Engineer: The target is a DUF4913 domain-containing protein from Actinomycetes: MSASLADAGPDGPDAWASDTAEPEPLFSNPEEFVVEFLSPLIQRRLGGSYTWCPRWWAHAEGLLRITALWETWEHFRYEGALGMSTWLLHHADPHLAVLLSKDNGPFSSCKPDRHVALPPLPHEPAPDGMWMAAAFSDSRPDGMDVNSSES

The starting minibinder is: GPTEEEVEEYKRRMRELAERLAEELRELGVSERTVEFVRDIIEGFIEELLAADEFIGVMRVILQRIFRGDSEKFEKMMKIAEEQYEVMKELERQ

The two are predicted to dock like this:
Amino acid sequence: MSASLADAGPDGPDAWASDTAEPEPLFSNPEEFVVEFLSPLIQRRLGGSYTWCPRWWAHAEGLLRITALWETWEHFRYEGALGMSTWLLHHADPHLAVLLSKDNGPFSSCKPDRHVALPPLPHEPAPDGMWMAAAFSDSRPDGMDVNSSES
Amino acid sequence: GPTEEEVEEYKRRMRELAERLAEELRELGVSERTVEFVRDIIEGFIEELLAADEFIGVMRVILQRIFRGDSEKFEKMMKIAEEQYEVMKELERQ
């Protein structure tokens, strides 16, 4: 049973407010953030060097970056006079530079009215034993245990 | 390409798995608003016949966010998404 809101401090008017976790997010999911905030904010000419995808959420990189934009926006909107400037310079600008890039972004094969899938990054198996080296392994066989000084 | 019958069977199987995934999310305490968001994303992939490789990546992003810090719940839910991925790959091979 989740905690009851009716018990939010009946005898101590500020006790539950001072004990509350971080404020509730303004938006419930990244789509609300896009529809209510990001889309109205970003009014730029598309075409040429810039593109967008109407199904941005179908691109895993798009979803991840926009979720990060939403989550950092939720944080920085409470950071006073510097909050939005910090969010813009450190989070929005770098992510949007990637997302909007027609040349090399996740929506590069899309148009503002059409989604086109791209394949995932290719990969080939690493050589057997490559990850058993001490630099890449969290476990050590006997003779290489963590108690010995690896001077 | 897939026949109309193959697409309708694909959609039926995918929706059955989506309902199972939604039920499991509820049992794990995920809010109804989040469950509905996940269902809408999955339905978009089903209706648009979007690619399996995109689906599994998107589901990893979503489920990792829901269950960050809880690898057991994440892996449990990813198994259902992986079942959906295999259904999608089966259709793509048609």
């Amino acid at each position: 049973m989740s905690a009851s809101l009716a018990d939010a401090g009946p005898d101590g008017p500020d006790a539950w407010a001072s004990d509350t976790a971080e404020p509730e997010p303004l938006f419930s999911n990244p789509e609300e953030f896009v529809v209510e905030f990001l889309s109205p904010l970003i009014q730029r000419r598309l075409g040429g060097s810039y593109t967008w995808c109407p199904r941005w959420w179908a691109h895993a990189e798009g979803l991840l970056r926009i979720t990060a934009l939403w989550e950092t926006w939720e944080h920085f909107r409470y950071e006073g006079a510097l909050g939005m400037s910090t969010w813009l310079l450190h989070h929005a600008d770098p992510h949007l530079a990637v997302l909007l890039s027609k040349d090399n972004g996740p929506f590069s094969s899309c148009k503002p009215d059409r989604h086109v899938a791209l394949p995932p990054l290719p990969h080939e198996p690493a050589p057997d034993g490559m990850w058993m080296a001490a630099a890449f392994s969290d476990s050590r066989p006997d003779g290489m245990d963590v108690n010995s000084s690896e001077s | 390409g897939p026949t109309e019958e193959e697409v309708e069977e694909y959609k039926r199987r995918m929706r059955e798995l989506a309902e199972r995934l939604a039920e499991e999310l509820r049992e794990l305490g995920v809010s109804e608003r989040t469950v509905e968001f996940v269902r809408d994303i999955i339905e978009g992939f089903i209706e648009e016949l979007l690619a399996a490789d995109e689906f599994i990546g998107v589901m990893r992003v979503i489920l990792q966010r829901i269950f960050r810090g809880d690898s057991e719940k994440f892996e449990k839910m990813m198994k259902i998404a992986e079942e959906q991925y295999e259904v999608m790959k089966e259709l793509e091979r048609q």

Analyst: All the structures and binding outcomes here are computational estimates, and none has been measured.

Engineer: Are R33M and F45D together likely to make the starting binder stickier toward the target?

Analyst: No, it is predicted to be far less sticky, so the starting design remains the baseline. Both mutations are in the binder's second helix. Arg33 rests against target Ser28, whereas Met33 only grazes target Asp14. Phe45 lies against target Trp57 and Ala58, whereas Asp45 hardly reaches the tryptophan, and binder Leu50 loses it too. A charge probably suits that nonpolar patch poorly, though this mutant cannot separate the two mutations.

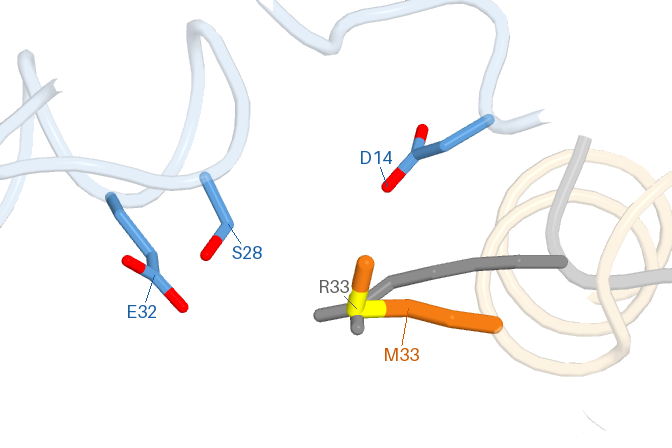
R33M near target Asp14, Ser28 and Glu32, with the old side chain gray, the new one orange and target residues blue. Dashes in these pictures mark polar contacts in a single prediction; a bond that most other predictions lack is treated as absent in the text.

Engineer: Does the E54D mutant lose affinity for the target?

Analyst: No, predicted affinity is about the same, and the baseline stands. In the binder's third helix, Glu54 hydrogen-bonds to target His115 and leans on target Ala117. Aspartate is one carbon shorter but keeps the charge and both contacts.

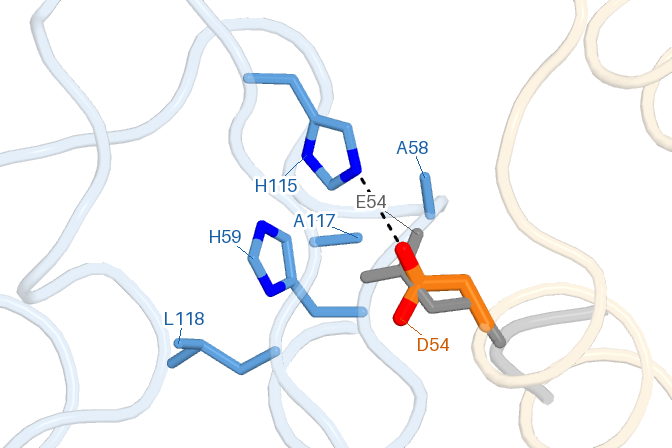
E54D beside target His115, Ala117 and Leu118.

Engineer: Could L50T cost the binder some of its grip?

Analyst: Yes, the predicted grip loosens drastically, so leucine stays. Leu50 sits in the loop between the binder's second and third helices, against target Trp57. The mutant cannot be placed reliably on the target, so its contacts are unknown. Threonine may be too short and polar to cover that ring.

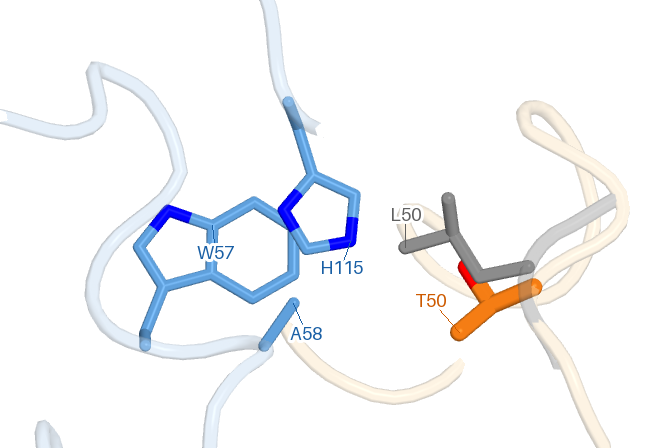
L50T laid onto the baseline's pose, with target Trp57, Ala58 and His115.

Engineer: What do you predict for complex formation with L50K and R65N?

Analyst: It is predicted to be disfavoured, and neither mutation is kept. Binder Lys50 gives up leucine's contact with target Trp57 and finds no lasting replacement. In the binder's third helix, Arg65 meets target Thr67 and forms a salt bridge with target Glu71, while Asn65 offers only a hydrogen bond to that glutamate. The binder also shifts on the target. Either mutation could be responsible, or both.

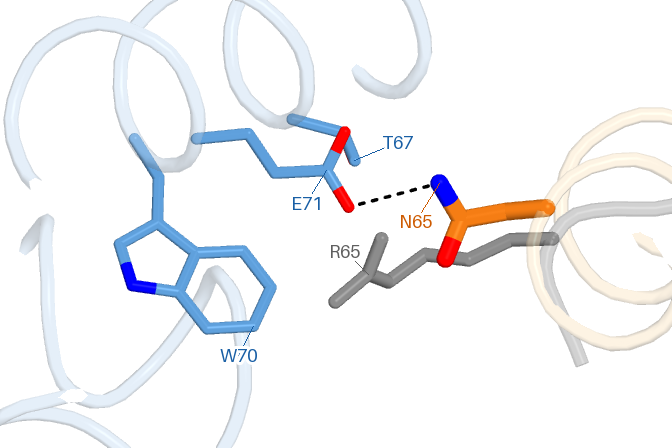
R65N with target Thr67, Trp70 and Glu71.

Engineer: Does E54K with R68I impair binding?

Analyst: Yes, predicted binding is severely impaired, and the baseline is unchanged. Binder Glu54 contacts target His115 and Ala117, while Arg68, in a binder loop, has no consistent partner. The mutant has no dependable bound arrangement to inspect. Reversing the charge at position 54 plausibly disrupts the histidine hydrogen bond, but R68I may contribute.

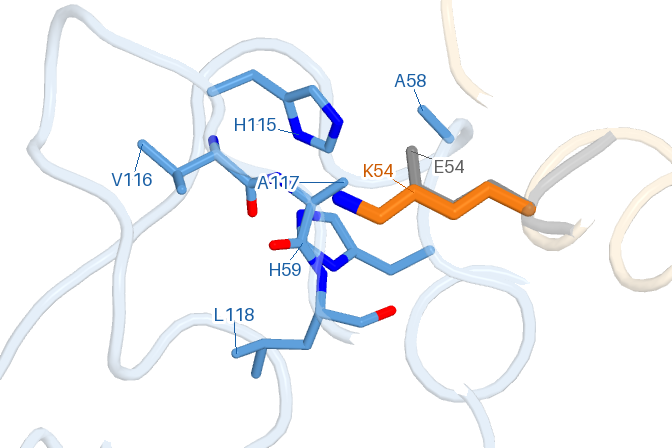
E54K superimposed on the baseline's pose, near target His115, Val116 and Ala117.

Engineer: Hypothetically, would D40K make the binder worse or better at binding?

Analyst: Better, by prediction, and this mutant becomes the baseline. Asp40, in the binder's second helix, has no stable contact with the target, whereas Lys40 forms a salt bridge with target Glu31. The likely benefit is a longer, positive side chain that complements a nearby acid.

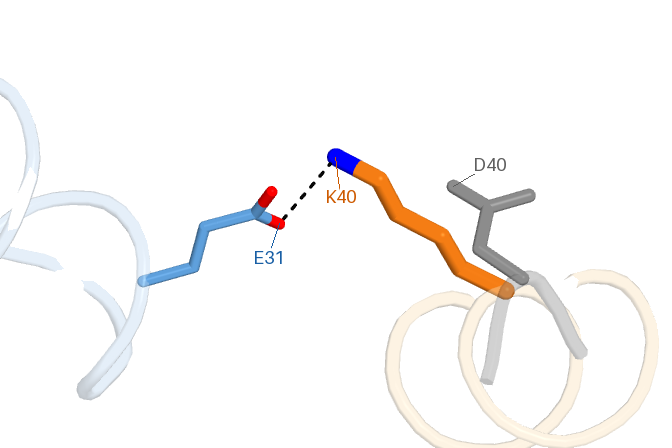
D40K with target Glu31.

Engineer: Are F37L and E48N likely to make this baseline stickier?

Analyst: No, it is expected to be much less sticky, so both are dropped. In the binder's second helix, Phe37 nestles against target Trp16, Asn29 and Pro30, and leucine retains only the tryptophan. Further along, binder Asn48 still touches and hydrogen-bonds to target Arg55, but Glu48's salt bridge is gone. Binder Ile41 also loses target Trp57, although binder Val61 gains target Ala60. The missing ring and the missing charge could both matter.

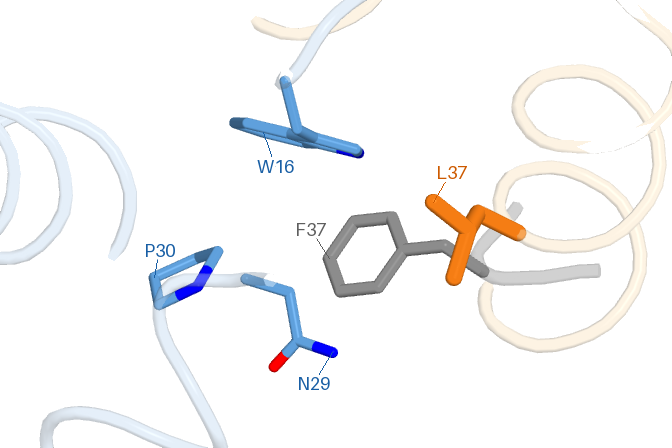
F37L with target Trp16, Asn29 and Pro30.

Engineer: Does the F45I mutant lose affinity?

Analyst: Yes, much of the predicted affinity is lost, so Phe45 stays. Its ring contacts target Trp57 and Ala58, while isoleucine merely brushes Trp57. The effects spread: binder Lys40, Ile41 and Val58 lose target Glu31, Trp57 and Ala60, respectively, though binder Val61 picks up Ala60. Since isoleucine is also hydrophobic, this site appears to need the reach or flat shape of the ring.

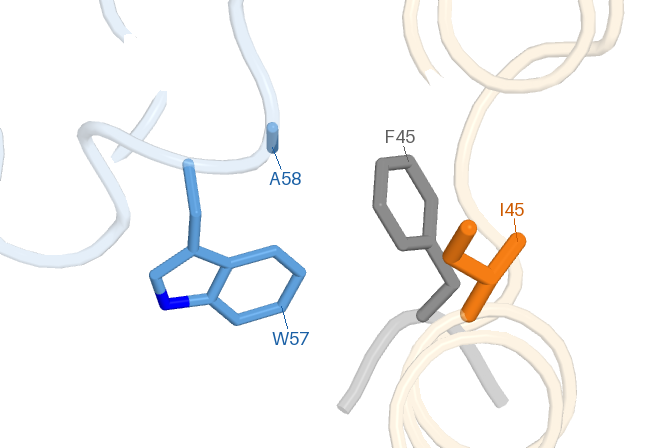
F45I beside target Trp57 and Ala58.

Engineer: Could F37S cost the binder some grip?

Analyst: Yes, the modelled grip loosens greatly, and the mutation is discarded. Binder Ser37 scarcely reaches target Trp16 and loses target Asn29 and Pro30. Binder Lys40 also parts from target Glu31, and binder Ile41 from target Trp57. This suggests that a large side chain at position 37 helps seat the second helix.

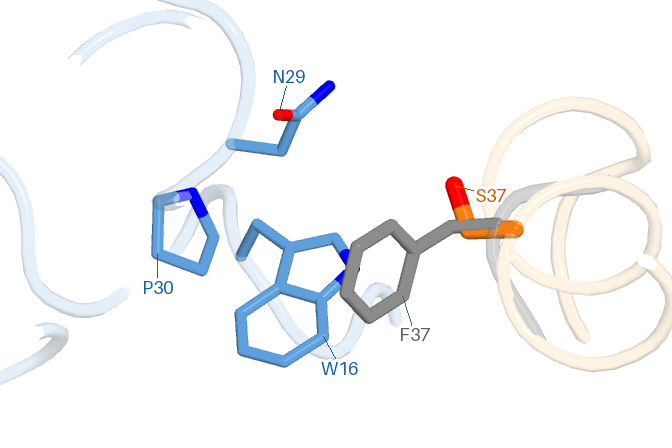
F37S near target Trp16, Asn29 and Pro30.

Engineer: Predict the effect of V30M on complex formation.

Analyst: It is predicted to be essentially unaffected, so the baseline holds. At this binder loop position, valine and methionine both just skim target Pro13. Binder Val61 gains a contact with target Ala60, without evident benefit.

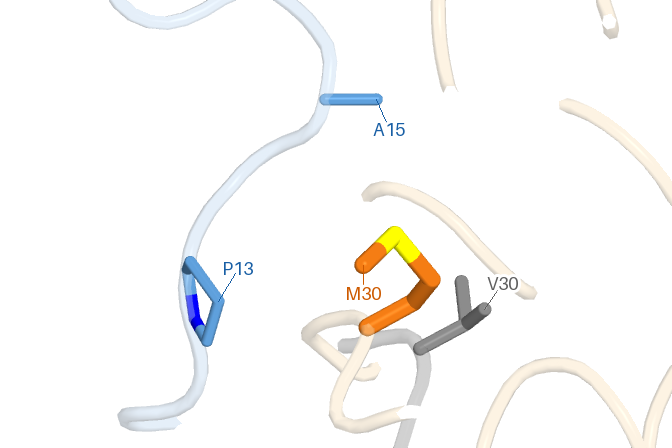
V30M with target Pro13 and Ala15.

Engineer: Does V30E impair binding?

Analyst: No, predicted binding is left about intact, and valine is retained. Binder Glu30 loses the faint contact with target Pro13, and binder Val61 again meets target Ala60. Since both methionine and glutamate are tolerated, position 30 probably contributes little to the interface.

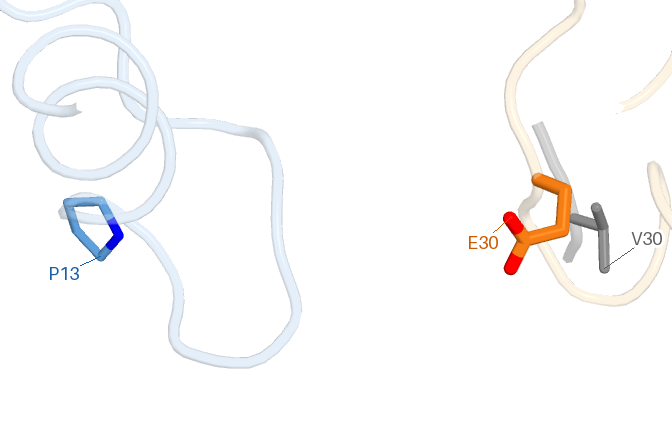
V30E with target Pro13.

Engineer: Would S31N with I66L hypothetically make binding worse or better?

Analyst: Better, in the prediction, and both join D40K in the baseline. The contacts do not readily explain why. Ser31, in a binder loop, hydrogen-bonds to target Asp14, and Ile66, in the binder's third helix, touches target Ala15, yet neither replacement holds a persistent contact in this mutant. Elsewhere, binder Val61 settles against target Ala60, and binder Arg65 against target Glu71. The third helix may sit better, but the Val61 contact also appears in mutants that bring no gain. Neither mutation can be credited alone.

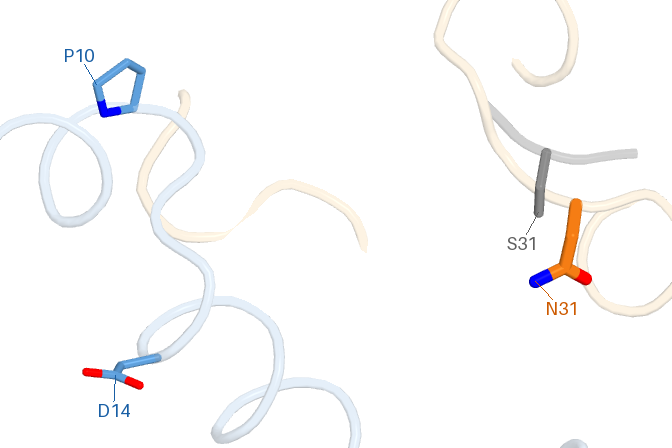
S31N near target Pro10 and Asp14.

Engineer: Is R33K likely to make the binder stickier?

Analyst: No, its predicted stickiness is roughly unchanged, and arginine stays. In this baseline, binder Arg33 hydrogen-bonds to target Ser28 and forms a salt bridge with target Glu32. Lysine keeps the hydrogen bond and lies against the serine but lacks the bridge, which therefore seems dispensable.

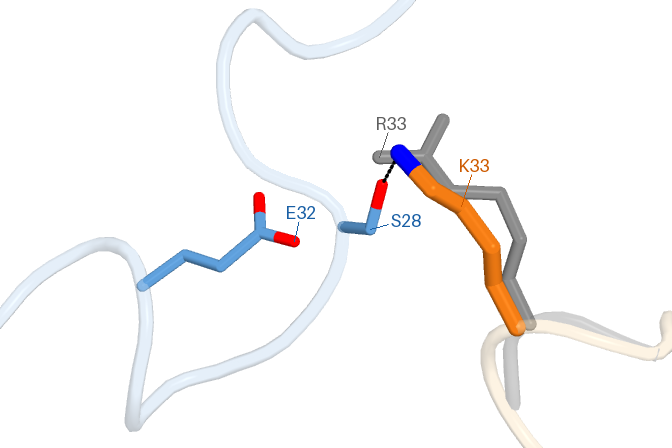
R33K with target Ser28 and Glu32.

Engineer: Does the F37W mutant lose affinity?

Analyst: No, it gains predicted affinity and becomes the baseline. Binder Phe37 contacts target Asn29, Pro30 and Glu31 in the preceding design. Trp37 keeps those, reaches target Trp16 and adds a hydrogen bond to Glu31. Tryptophan offers a broader ring and an NH donor, and both plausibly help. That fits the loss of contacts with the smaller leucine and serine.

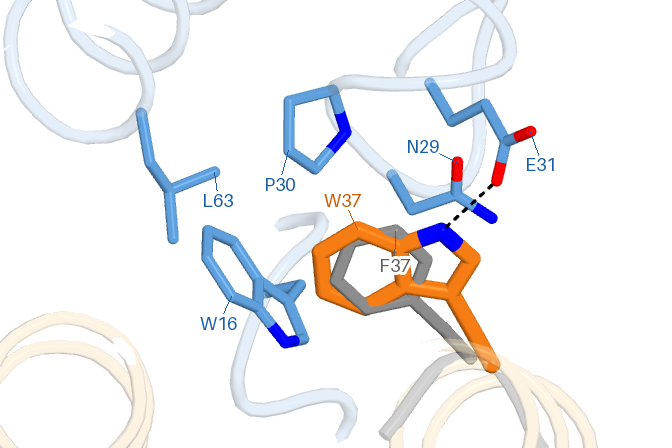
F37W among target Trp16, Asn29, Pro30, Glu31 and Leu63.

Engineer: Could G29A with V61A cost the binder some grip?

Analyst: Yes, the computed grip loosens, so neither is carried forward. Gly29, in a binder loop, grazes target Pro13, and alanine only adds a light touch on target Gly12. Val61, in the binder's third helix, fits against target Ala60, Leu63 and Leu64, whereas alanine hardly reaches Leu63. Lost hydrophobic packing is the likelier cause, although the pair does not isolate it.

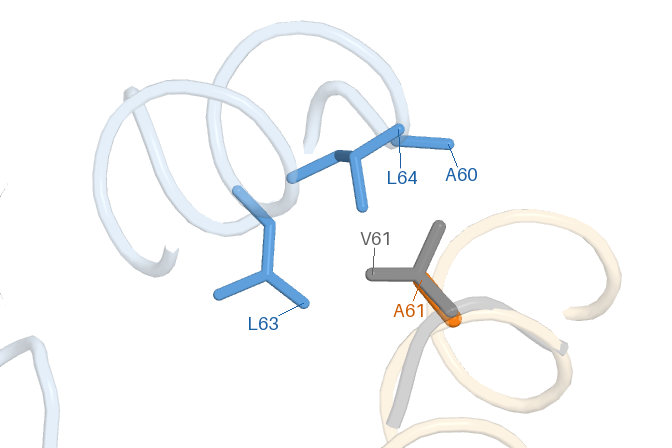
V61A with target Ala60, Leu63 and Leu64.

Engineer: What is the prediction for complex formation with L50Q?

Analyst: It is predicted to be disfavoured, and the baseline keeps leucine. Binder Gln50 trades the contact with target Trp57 for a hydrogen bond to target Arg55, apparently a poor exchange. Together with the threonine and lysine mutants, this suggests that the tryptophan is best met by a nonpolar side chain.

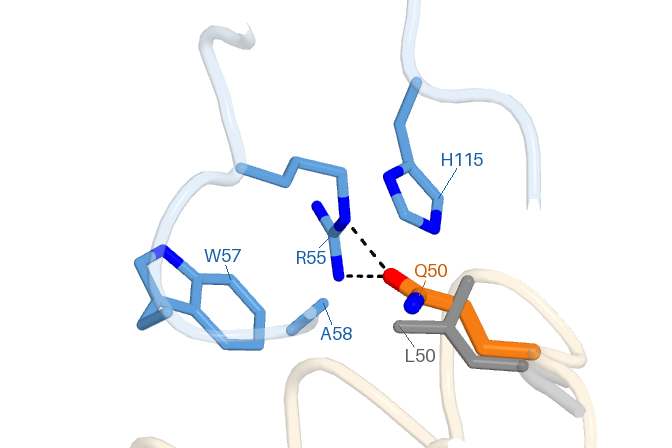
L50Q near target Arg55, Trp57, Ala58 and His115.

Engineer: Does G29T impair binding?

Analyst: No, binding is expected to stay much the same, and glycine remains. Binder Thr29 loses the marginal contact with target Pro13, which seems to matter little.

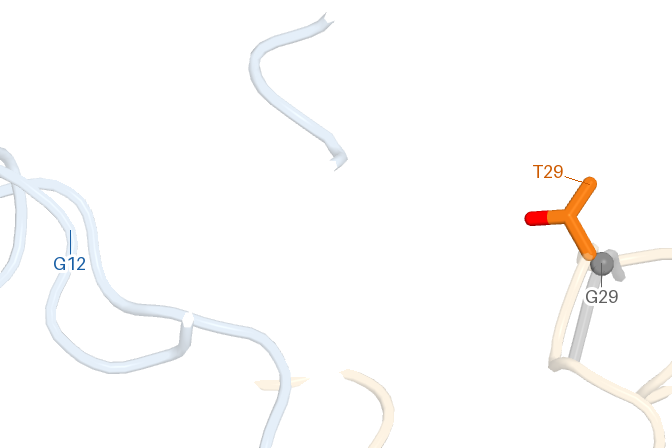
G29T with target Gly12.

Engineer: Which design is best overall?

Analyst: The one carrying S31N, F37W, D40K and I66L. It is predicted to bind far better than the start, with a confidently modelled interface. In this complex, binder Asn31 does contact target Asp11 and hydrogen-bond to target Asp14, and binder Leu66 rests against target Ala15 and Trp16.

Its sequence is: GPTEEEVEEYKRRMRELAERLAEELRELGVNERTVEWVRKIIEGFIEELLAADEFIGVMRVILQRLFRGDSEKFEKMMKIAEEQYEVMKELERQ

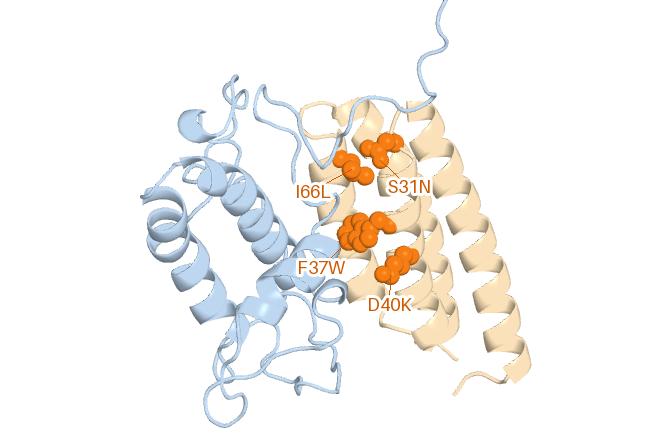
The whole final complex, with the target pale blue, the binder pale orange and the side chains that differ from the start as orange spheres.

Engineer: What does this target want from a binder?

Analyst: The predictions favour large aromatic side chains on the binder's second helix: tryptophan at 37 against target Trp16, Asn29, Pro30 and Glu31, and phenylalanine at 45 against target Trp57 and Ala58. Binder Ile41 and Leu50 add nonpolar cover for that same Trp57. On the third helix, binder Val58, Val61 and Ile62 meet the hydrophobic surface around target Ala60, Leu63 and Leu64.

Around this core, they favour lysine at binder position 40 opposite target Glu31, and either acid at 54 beside target His115. Binder Glu48 and Arg65 pair with target Arg55 and Glu71 and look worth keeping, though the evidence comes from double mutants. Binder positions 29 and 30 are tolerant, and 33 accepts lysine. The predictions argue against smaller, nonaromatic side chains at 37 or 45 and polar ones at 50, and, less certainly, against shrinking 61 or putting a positive charge at 54.